A lone tyrosine stands out at the helical site targeted here, on a FlgN family protein from Jeotgalibacillus. The binder is a 76-residue minibinder with four helices. None of these binders has been made or assayed, so all structures and binding effects are predictions.

Target: MSEAALLETLDKLVKLHDGLLKAAHKKTIHIKETNIEGLQELLKQEQTYAAAINTIEQQRQEQAVALLKERGRSIAAIPTLTDIQEVLKDPVMIEQLQTKKEELIMVVAELSQQNELNRQLTLQSLQFVNMTMDMIMPKQSTMNYSNKQGKPSRLRPNHSMFDSRT

Starting binder: QKKKKFVVDDDDDDVNKYIEEALEDPEDEEEAFRKAKENFKAAAEAAEEAGDGDSIEELFDSPNFVLALGYLILFQ

Computed backbone of the complex, before any changes:
Amino acid sequence: MSEAALLETLDKLVKLHDGLLKAAHKKTIHIKETNIEGLQELLKQEQTYAAAINTIEQQRQEQAVALLKERGRSIAAIPTLTDIQEVLKDPVMIEQLQTKKEELIMVVAELSQQNELNRQLTLQSLQFVNMTMDMIMPKQSTMNYSNKQGKPSRLRPNHSMFDSRT
Amino acid sequence: QKKKKFVVDDDDDDVNKYIEEALEDPEDEEEAFRKAKENFKAAAEAAEEAGDGDSIEELFDSPNFVLALGYLILFQ
Repeated sequence: MSEAALLETLDKLVKLHDGLLKAAHKKTIHIKETNIEGLQELLKQEQTYAAAINTIEQQRQEQAVALLKERGRSIAAIPTLTDIQEVLKDPVMIEQLQTKKEELIMVVAELSQQNELNRQLTLQSLQFVNMTMDMIMPKQSTMNYSNKQGKPSRLRPNHSMFDSRT
Repeated sequence: QKKKKFVVDDDDDDVNKYIEEALEDPEDEEEAFRKAKENFKAAAEAAEEAGDGDSIEELFDSPNFVLALGYLILFQ
């Protein structure tokens, strides 16, 4: 069934993001220990996860479009999870989809928190180095700012060494 | 030997299997990542232009939420 395939694909996305979360926790340890080799390995693993997530998300989007068409709703845009829930009739499937959505939100929130911590720890290490070597000549560009800006730091990333996060 | 990179997490065979299914050719993994990064960025830019919020919950209402959130988390 197309509903079951969509739930299976969402579960794959949850598990891939959980893998990223495990890597983010290991990254914190490696940052504190200055384990450069471990950080390089984790960076490579994160790239692999990102590539896989892109492919699996494309599958999810195709499954969502097909499900809406099967239920008489053809839309030009990629459906949201809410759009999908509105065409489901089986209360069990509606609840299972909501549960997967909540699991994904939770793992993504934890991942965001851990990656923000890791970025701050990395910047602290780099700020010590920069302060020692560049204390007399302050950098011209904006230092990191809160990632709550969300908006592009349209400042060109000429300090992209540890950006940016903000 | 580097024929395949199936073992990203020794403790989770399912994750390694999903990665292998998603990435057809391990030798082209760098290009797969580059394409993924472009897709993540495009999704985040589309969400911003649509006025979707910046919080995780607000972005989950967007059609490309997985990619938009991935960009904010992984590349910012």

Each mutant is compared with the parent sequence, the best design up to that point. Edited residues always belong to the binder, and the residues they touch belong to the target.

## Mutant 1

In D14T/L23K/F33N, the first helix gives up Asp14, which forms a salt bridge with Lys15, and Leu23, which rests on Ala51. The second gives up Phe33, which covers Gln47 and Ala50. The mutant is predicted to bind far worse. Thr14 touches Lys15 without pairing charges, Lys23 finds no steady partner, and Asn33 reaches only Gln47. Lost charge pairing and lost nonpolar cover may both contribute.

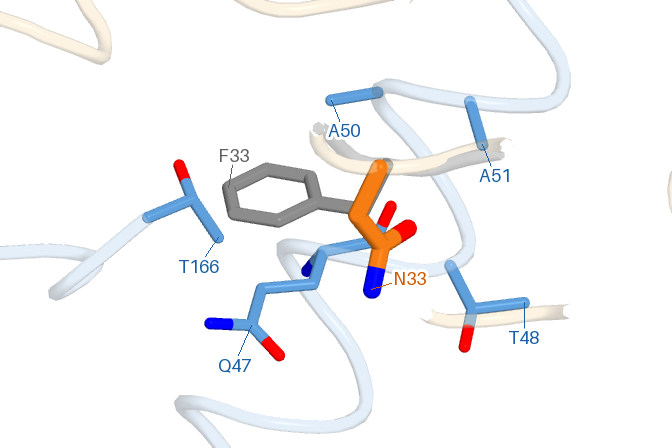
F33N near target Gln47, Ala50 and Ala51, with the old side chain gray, the new one orange and target residues blue. The close-ups each come from a single predicted structure, whose polar contacts are dashed; the description keeps to bonds found in a majority of the models.

## Mutant 2

D13P/L69A/G70L replaces Leu69, which packs against Val108 from the fourth helix, along with Asp13 and Gly70, which have no steady contacts. Predicted binding is far better, and this becomes the parent sequence. Leu70 now meets Ile53, Ala69 only grazes Val108, and Pro13 stays clear. Binder Asp10 also takes over Asp9's salt bridge to target Lys22. Burying leucine against isoleucine is a plausible benefit, although no mutant isolates it.

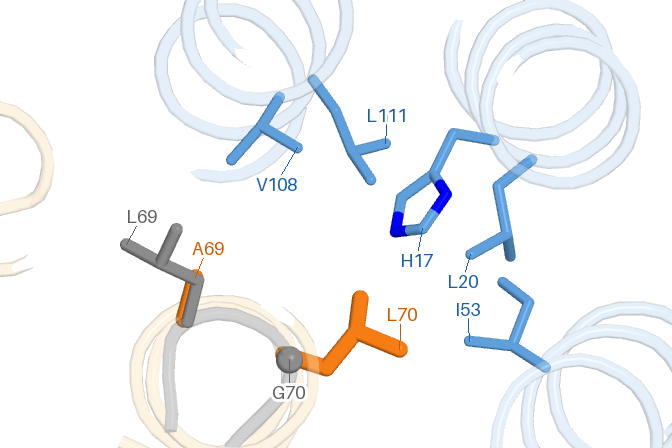
G70L and L69A near target Leu20, Ile53 and Val108.

## Mutant 3

Y18Q/F40Y/L67Q alters three helices: Tyr18 lies against Lys12 and Lys15, Phe40 against Ala50 and Asn54, and Leu67 against Glu57. The mutant is predicted to bind far worse. Gln18 loses Lys15, while Tyr40 and Gln67 keep their packing and add hydrogen bonds. Such bonds may not repay the cost of taking polar groups out of water.

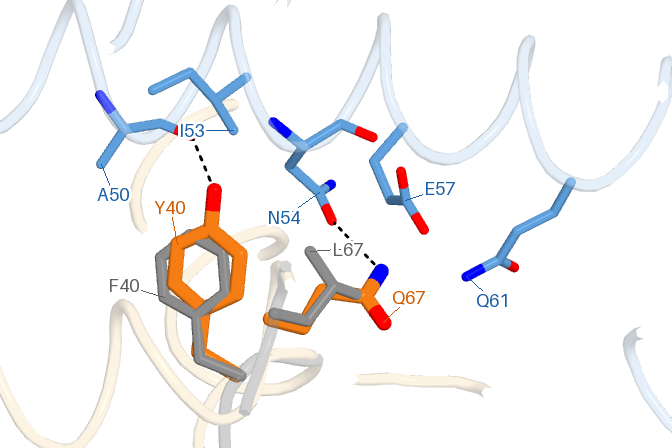
F40Y and L67Q near target Ala50, Asn54 and Glu57.

## Mutant 4

Y18H/A32L/A36Y exchanges Tyr18, on Lys12 and Lys15, and enlarges two second-helix alanines: Ala32, which grazes Ala51, and Ala36, which touches Asn54. Binding is predicted to be far worse. His18 keeps only Lys12, and Leu32 has no steady partner. Tyr36 spreads over Ala50, Ala51 and Asn54, but binder Glu29 and Phe33 lose contacts, suggesting that the bulk displaces this helix.

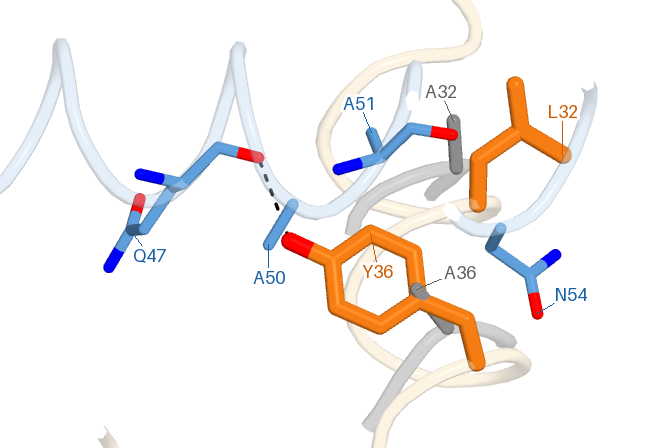
A36Y and A32L near target Ala50, Ala51 and Asn54.

## Mutant 5

L23A/N64E/L74V replaces Leu23, on Ala51 and Ala52; Asn64, a loop residue hydrogen-bonded to Gln61; and Leu74, which brushes Ala50 and Asn115. This combination is predicted to bind far worse. No reliable bound arrangement emerges, so the new contacts are unknown. Shortening two leucines could weaken the interface or the binder's own fold.

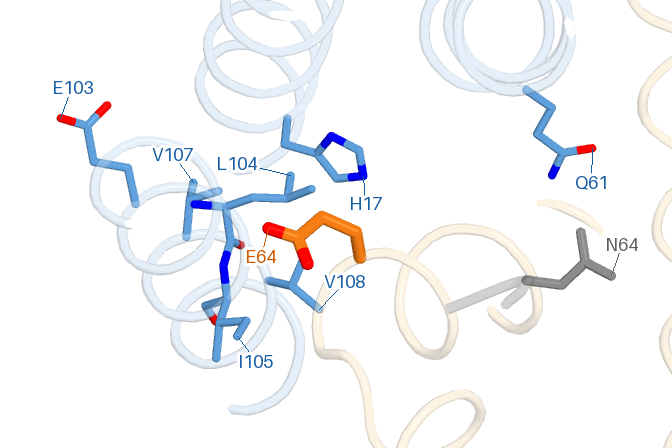
N64E, overlaid on the parent's pose, near target Gln61 and Leu104.

## Mutant 6

In I19V/E29F/I56R, the old Ile19 sits among Leu16, Thr48 and Tyr49, and Glu29 hydrogen-bonds to Thr48. Ile56, in the third helix, skims Val108 and Ser112. The prediction is for far worse binding. Val19 touches only Ala52, Phe29 packs against Gln47 and Thr48 without the hydrogen bond, and Arg56 has no steady contact. Valine may be too short to reach isoleucine's partners.

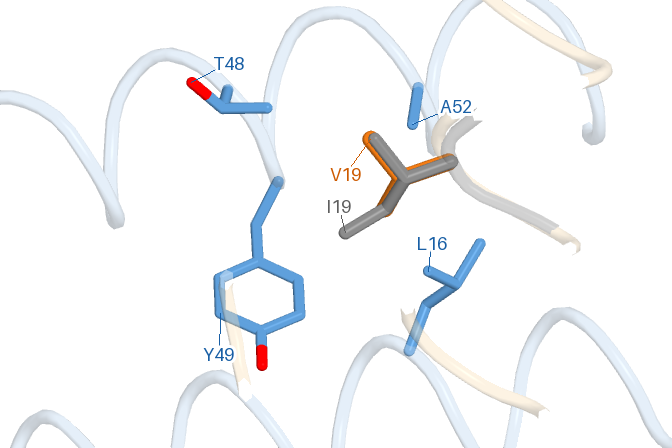
I19V near target Leu16, Thr48, Tyr49 and Ala52.

## Mutant 7

V7H/V8M/A36L edits two valines in the opening loop, Val7 on Lys44 and Gln45 and Val8 on Gln45, Thr48 and Tyr49, plus Ala36 on Asn54. It is predicted to bind far worse, and its placement on the target is uncertain. All three replacements are larger, so crowding is possible, but no contacts are available to confirm it.

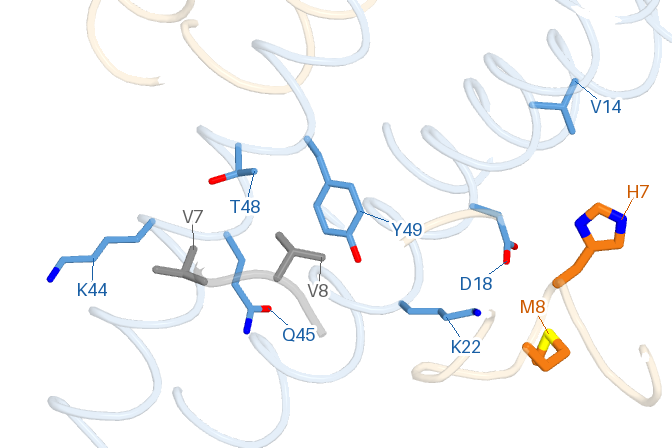
V7H and V8M, overlaid on the parent's pose, near target Lys44, Gln45 and Tyr49.

## Mutant 8

F40W/F60L/N64L changes Phe40, on Ala50 and Asn54; third-helix Phe60, on Ile105; and Asn64, bonded to Gln61. Far worse binding is predicted. Trp40 and Leu60 keep the same partners, Leu64 only brushes Ile78, and binder Val7 loses its contacts. Tryptophan may fit less comfortably, but the contacts do not clearly explain so large a drop.

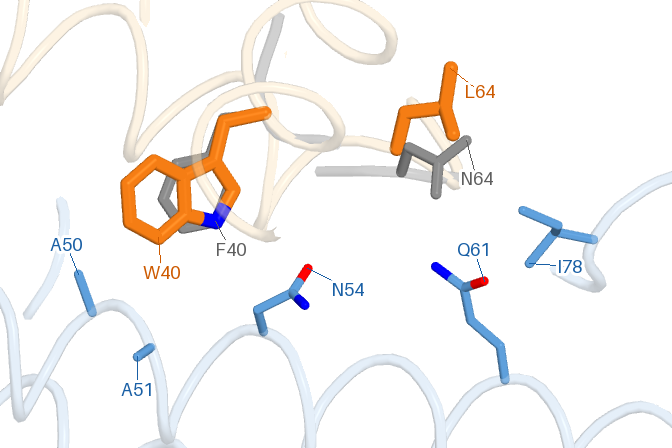
F40W and N64L near target Ala50, Asn54, Gln61 and Ile78.

## Mutant 9

K35A/N64H/I73F replaces Lys35, which has no steady contact; Asn64, bonded to Gln61; and fourth-helix Ile73, which packs among Leu111, Ser112 and Asn115. The mutant is predicted to bind worse. Ala35 stays clear and His64 grazes Ile78. Phe73 packs only against Ser112, though it makes a backbone hydrogen bond with Asn115. A flat ring may suit this spot less than a branched chain.

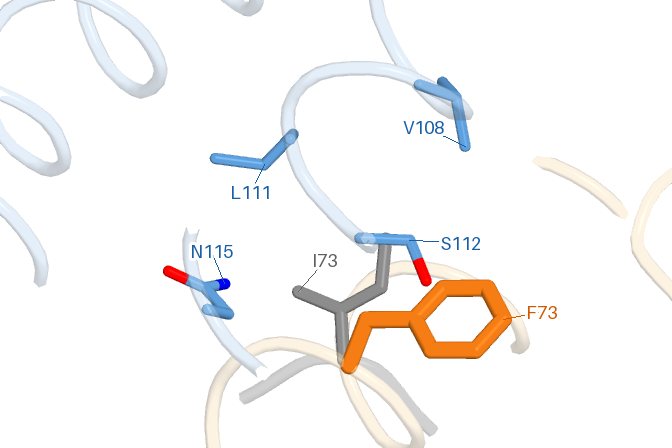
I73F near target Leu111, Ser112 and Asn115.

## Mutant 10

Y18V/F40E/I73V shrinks Tyr18, on Lys12 and Lys15, and Ile73, on Leu111, Ser112 and Asn115. It also puts a charge in place of Phe40, on Ala50 and Asn54. Predicted binding is far worse. Val18 trades Lys15 for Leu16, Val73 holds Asn115 only by a backbone hydrogen bond, and Glu40 loses steady contact. A carboxylate is probably a poor cover for the target's alanine.

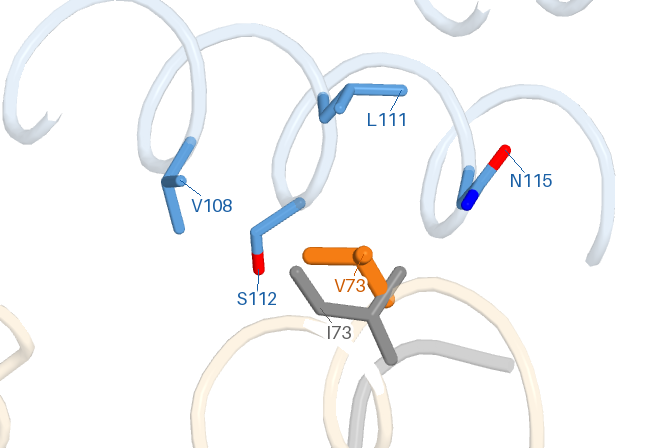
I73V near target Leu111, Ser112 and Asn115.

## Mutant 11

V15W/P63I/V66N replaces first-helix Val15, against Lys15; loop residue Pro63, against Ile78 and Thr80; and fourth-helix Val66, against Glu57. The mutant is predicted to bind far worse. Trp15 still touches Lys15, but Ile63 loses both partners and Asn66 makes only glancing contacts. Binder Asp10 also lets go of target Lys22 and Tyr49. Tryptophan may disturb that region, while proline's rigidity may have helped position its loop.

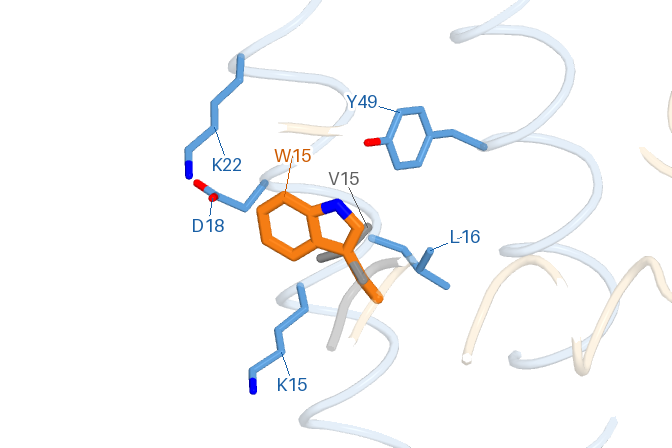
V15W near target Lys15, Lys22 and Tyr49.

## Mutant 12

D14E/K35H/F60M changes Asp14, paired with Lys15; Lys35, without a steady partner; and Phe60, on Ile105. This mutant is predicted to bind better and becomes the parent sequence. Glu14 keeps the salt bridge, His35 stays clear, and Met60 still meets Ile105, while binder Asn64 loses its bond to target Gln61. The contacts do not explain the gain. Glutamate's greater helix preference or methionine's flexibility could contribute.

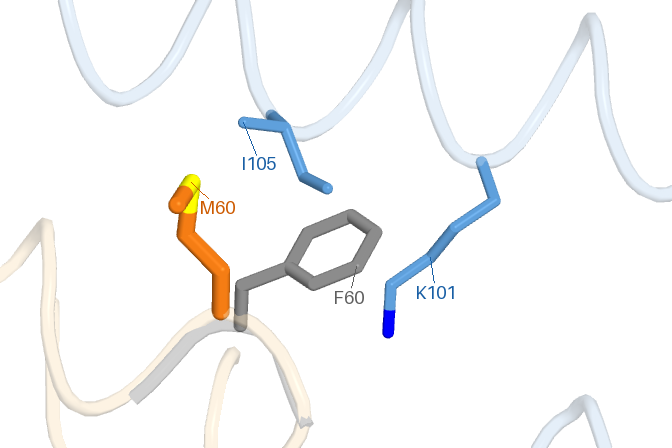
F60M near target Lys101 and Ile105.

## Mutant 13

D25P/E29P/R34E edits Glu29, which packs against Thr48, and two residues without steady contacts, Asp25 in a loop and Arg34 in the second helix. Binding is predicted to be far worse. Pro29 only skims Thr48, and Pro25 and Glu34 stay clear. So little changes directly that the cause may lie in the binder's fold, since proline restricts the backbone and cannot donate a helical hydrogen bond.

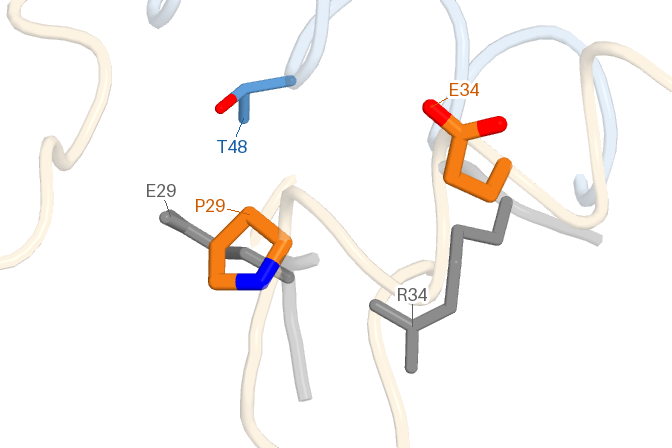
E29P and R34E, shown with target Thr48.

## Mutant 14

V8S/Y18E/A36Q replaces Val8, on Gln45, Thr48 and Tyr49; Tyr18, now on Lys12, Lys15 and Leu16; and Ala36, on Asn54. The mutant is predicted to bind far worse, with no dependable model of the complex. Glutamate might seem a match for the lysines, but their long hydrocarbon stems may favor a ring. The other two edits could equally be responsible.

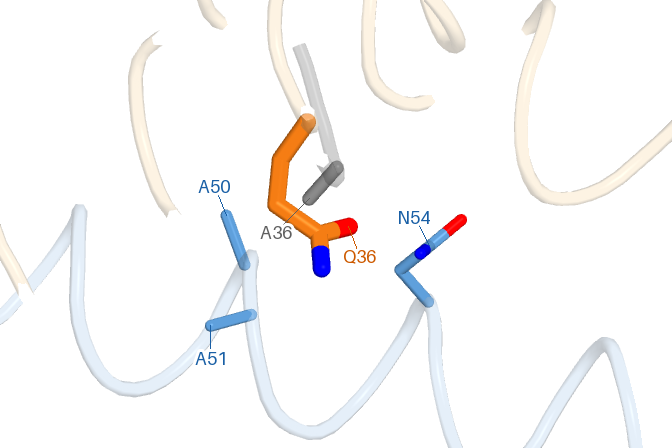
A36Q near target Ala50, Ala51 and Asn54.

## Mutant 15

F33L/A36P/I73L changes Phe33, on Gln47 and Ala50; Ala36, on Asn54; and Ile73, on Leu111, Ser112 and Asn115. The prediction is for far worse binding. Leu73 preserves isoleucine's contacts, but Leu33 loses Ala50, Pro36 merely brushes Gln47, and binder Asn39 releases target Asn54. This points toward the second helix, which proline may distort.

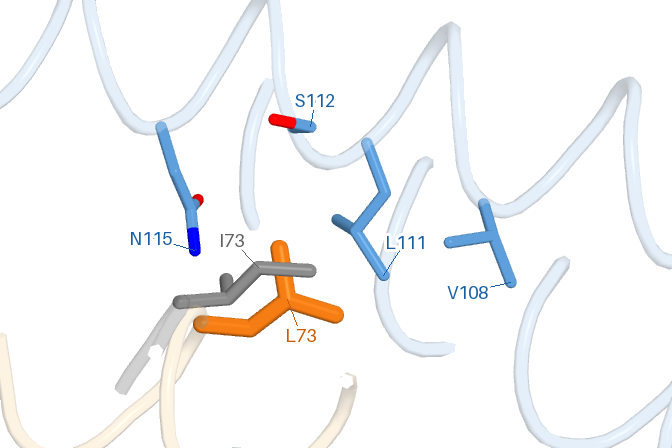
I73L near target Val108, Leu111, Ser112 and Asn115.

## What the target favors

The best design is mutant 12, which carries D13P/D14E/K35H/F60M/L69A/G70L. It is predicted to bind far better than the starting binder, with a confidently modelled interface.

Final binder: QKKKKFVVDDDDPEVNKYIEEALEDPEDEEEAFRHAKENFKAAAEAAEEAGDGDSIEELMDSPNFVLAALYLILFQ

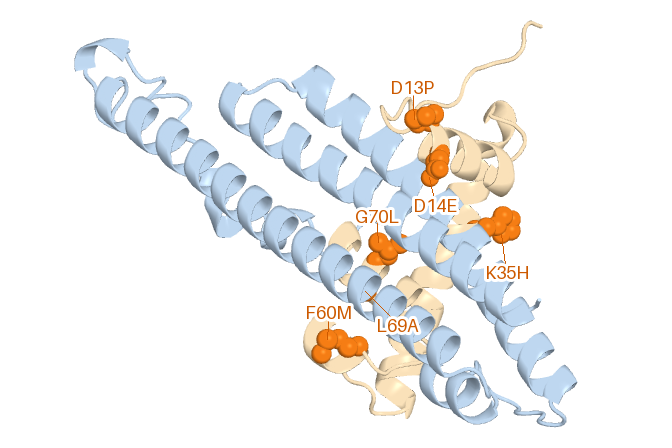
The final complex, with the target pale blue, the binder pale orange and side chains that differ from the start as orange spheres.

Because the edits come in groups, each positional preference is an inference. Around target Tyr49, the predictions favor aliphatic side chains at binder positions 8, 15 and 19, with Leu23 over the target's Ala51 and Ala52. The target's Lys12, Lys15 and Lys22 pair with acids at binder positions 21, 14 and 10, while binder Tyr18 lies across the first two lysines.

Along the target's Gln47 to Asn54, the favored binder pattern is phenylalanine at 33 and 40, a small alanine at 36, and a hydrogen-bonding asparagine at 39. Further on, binder Leu70 meets target Ile53, Met60 meets Ile105, Pro63 meets Ile78 and Thr80, and Ile73 meets Leu111.

The predictions disfavor bulk at binder position 36, proline in the second helix, replacement of binder Tyr18, and polar substitutes for nonpolar packing residues, even when they add hydrogen bonds.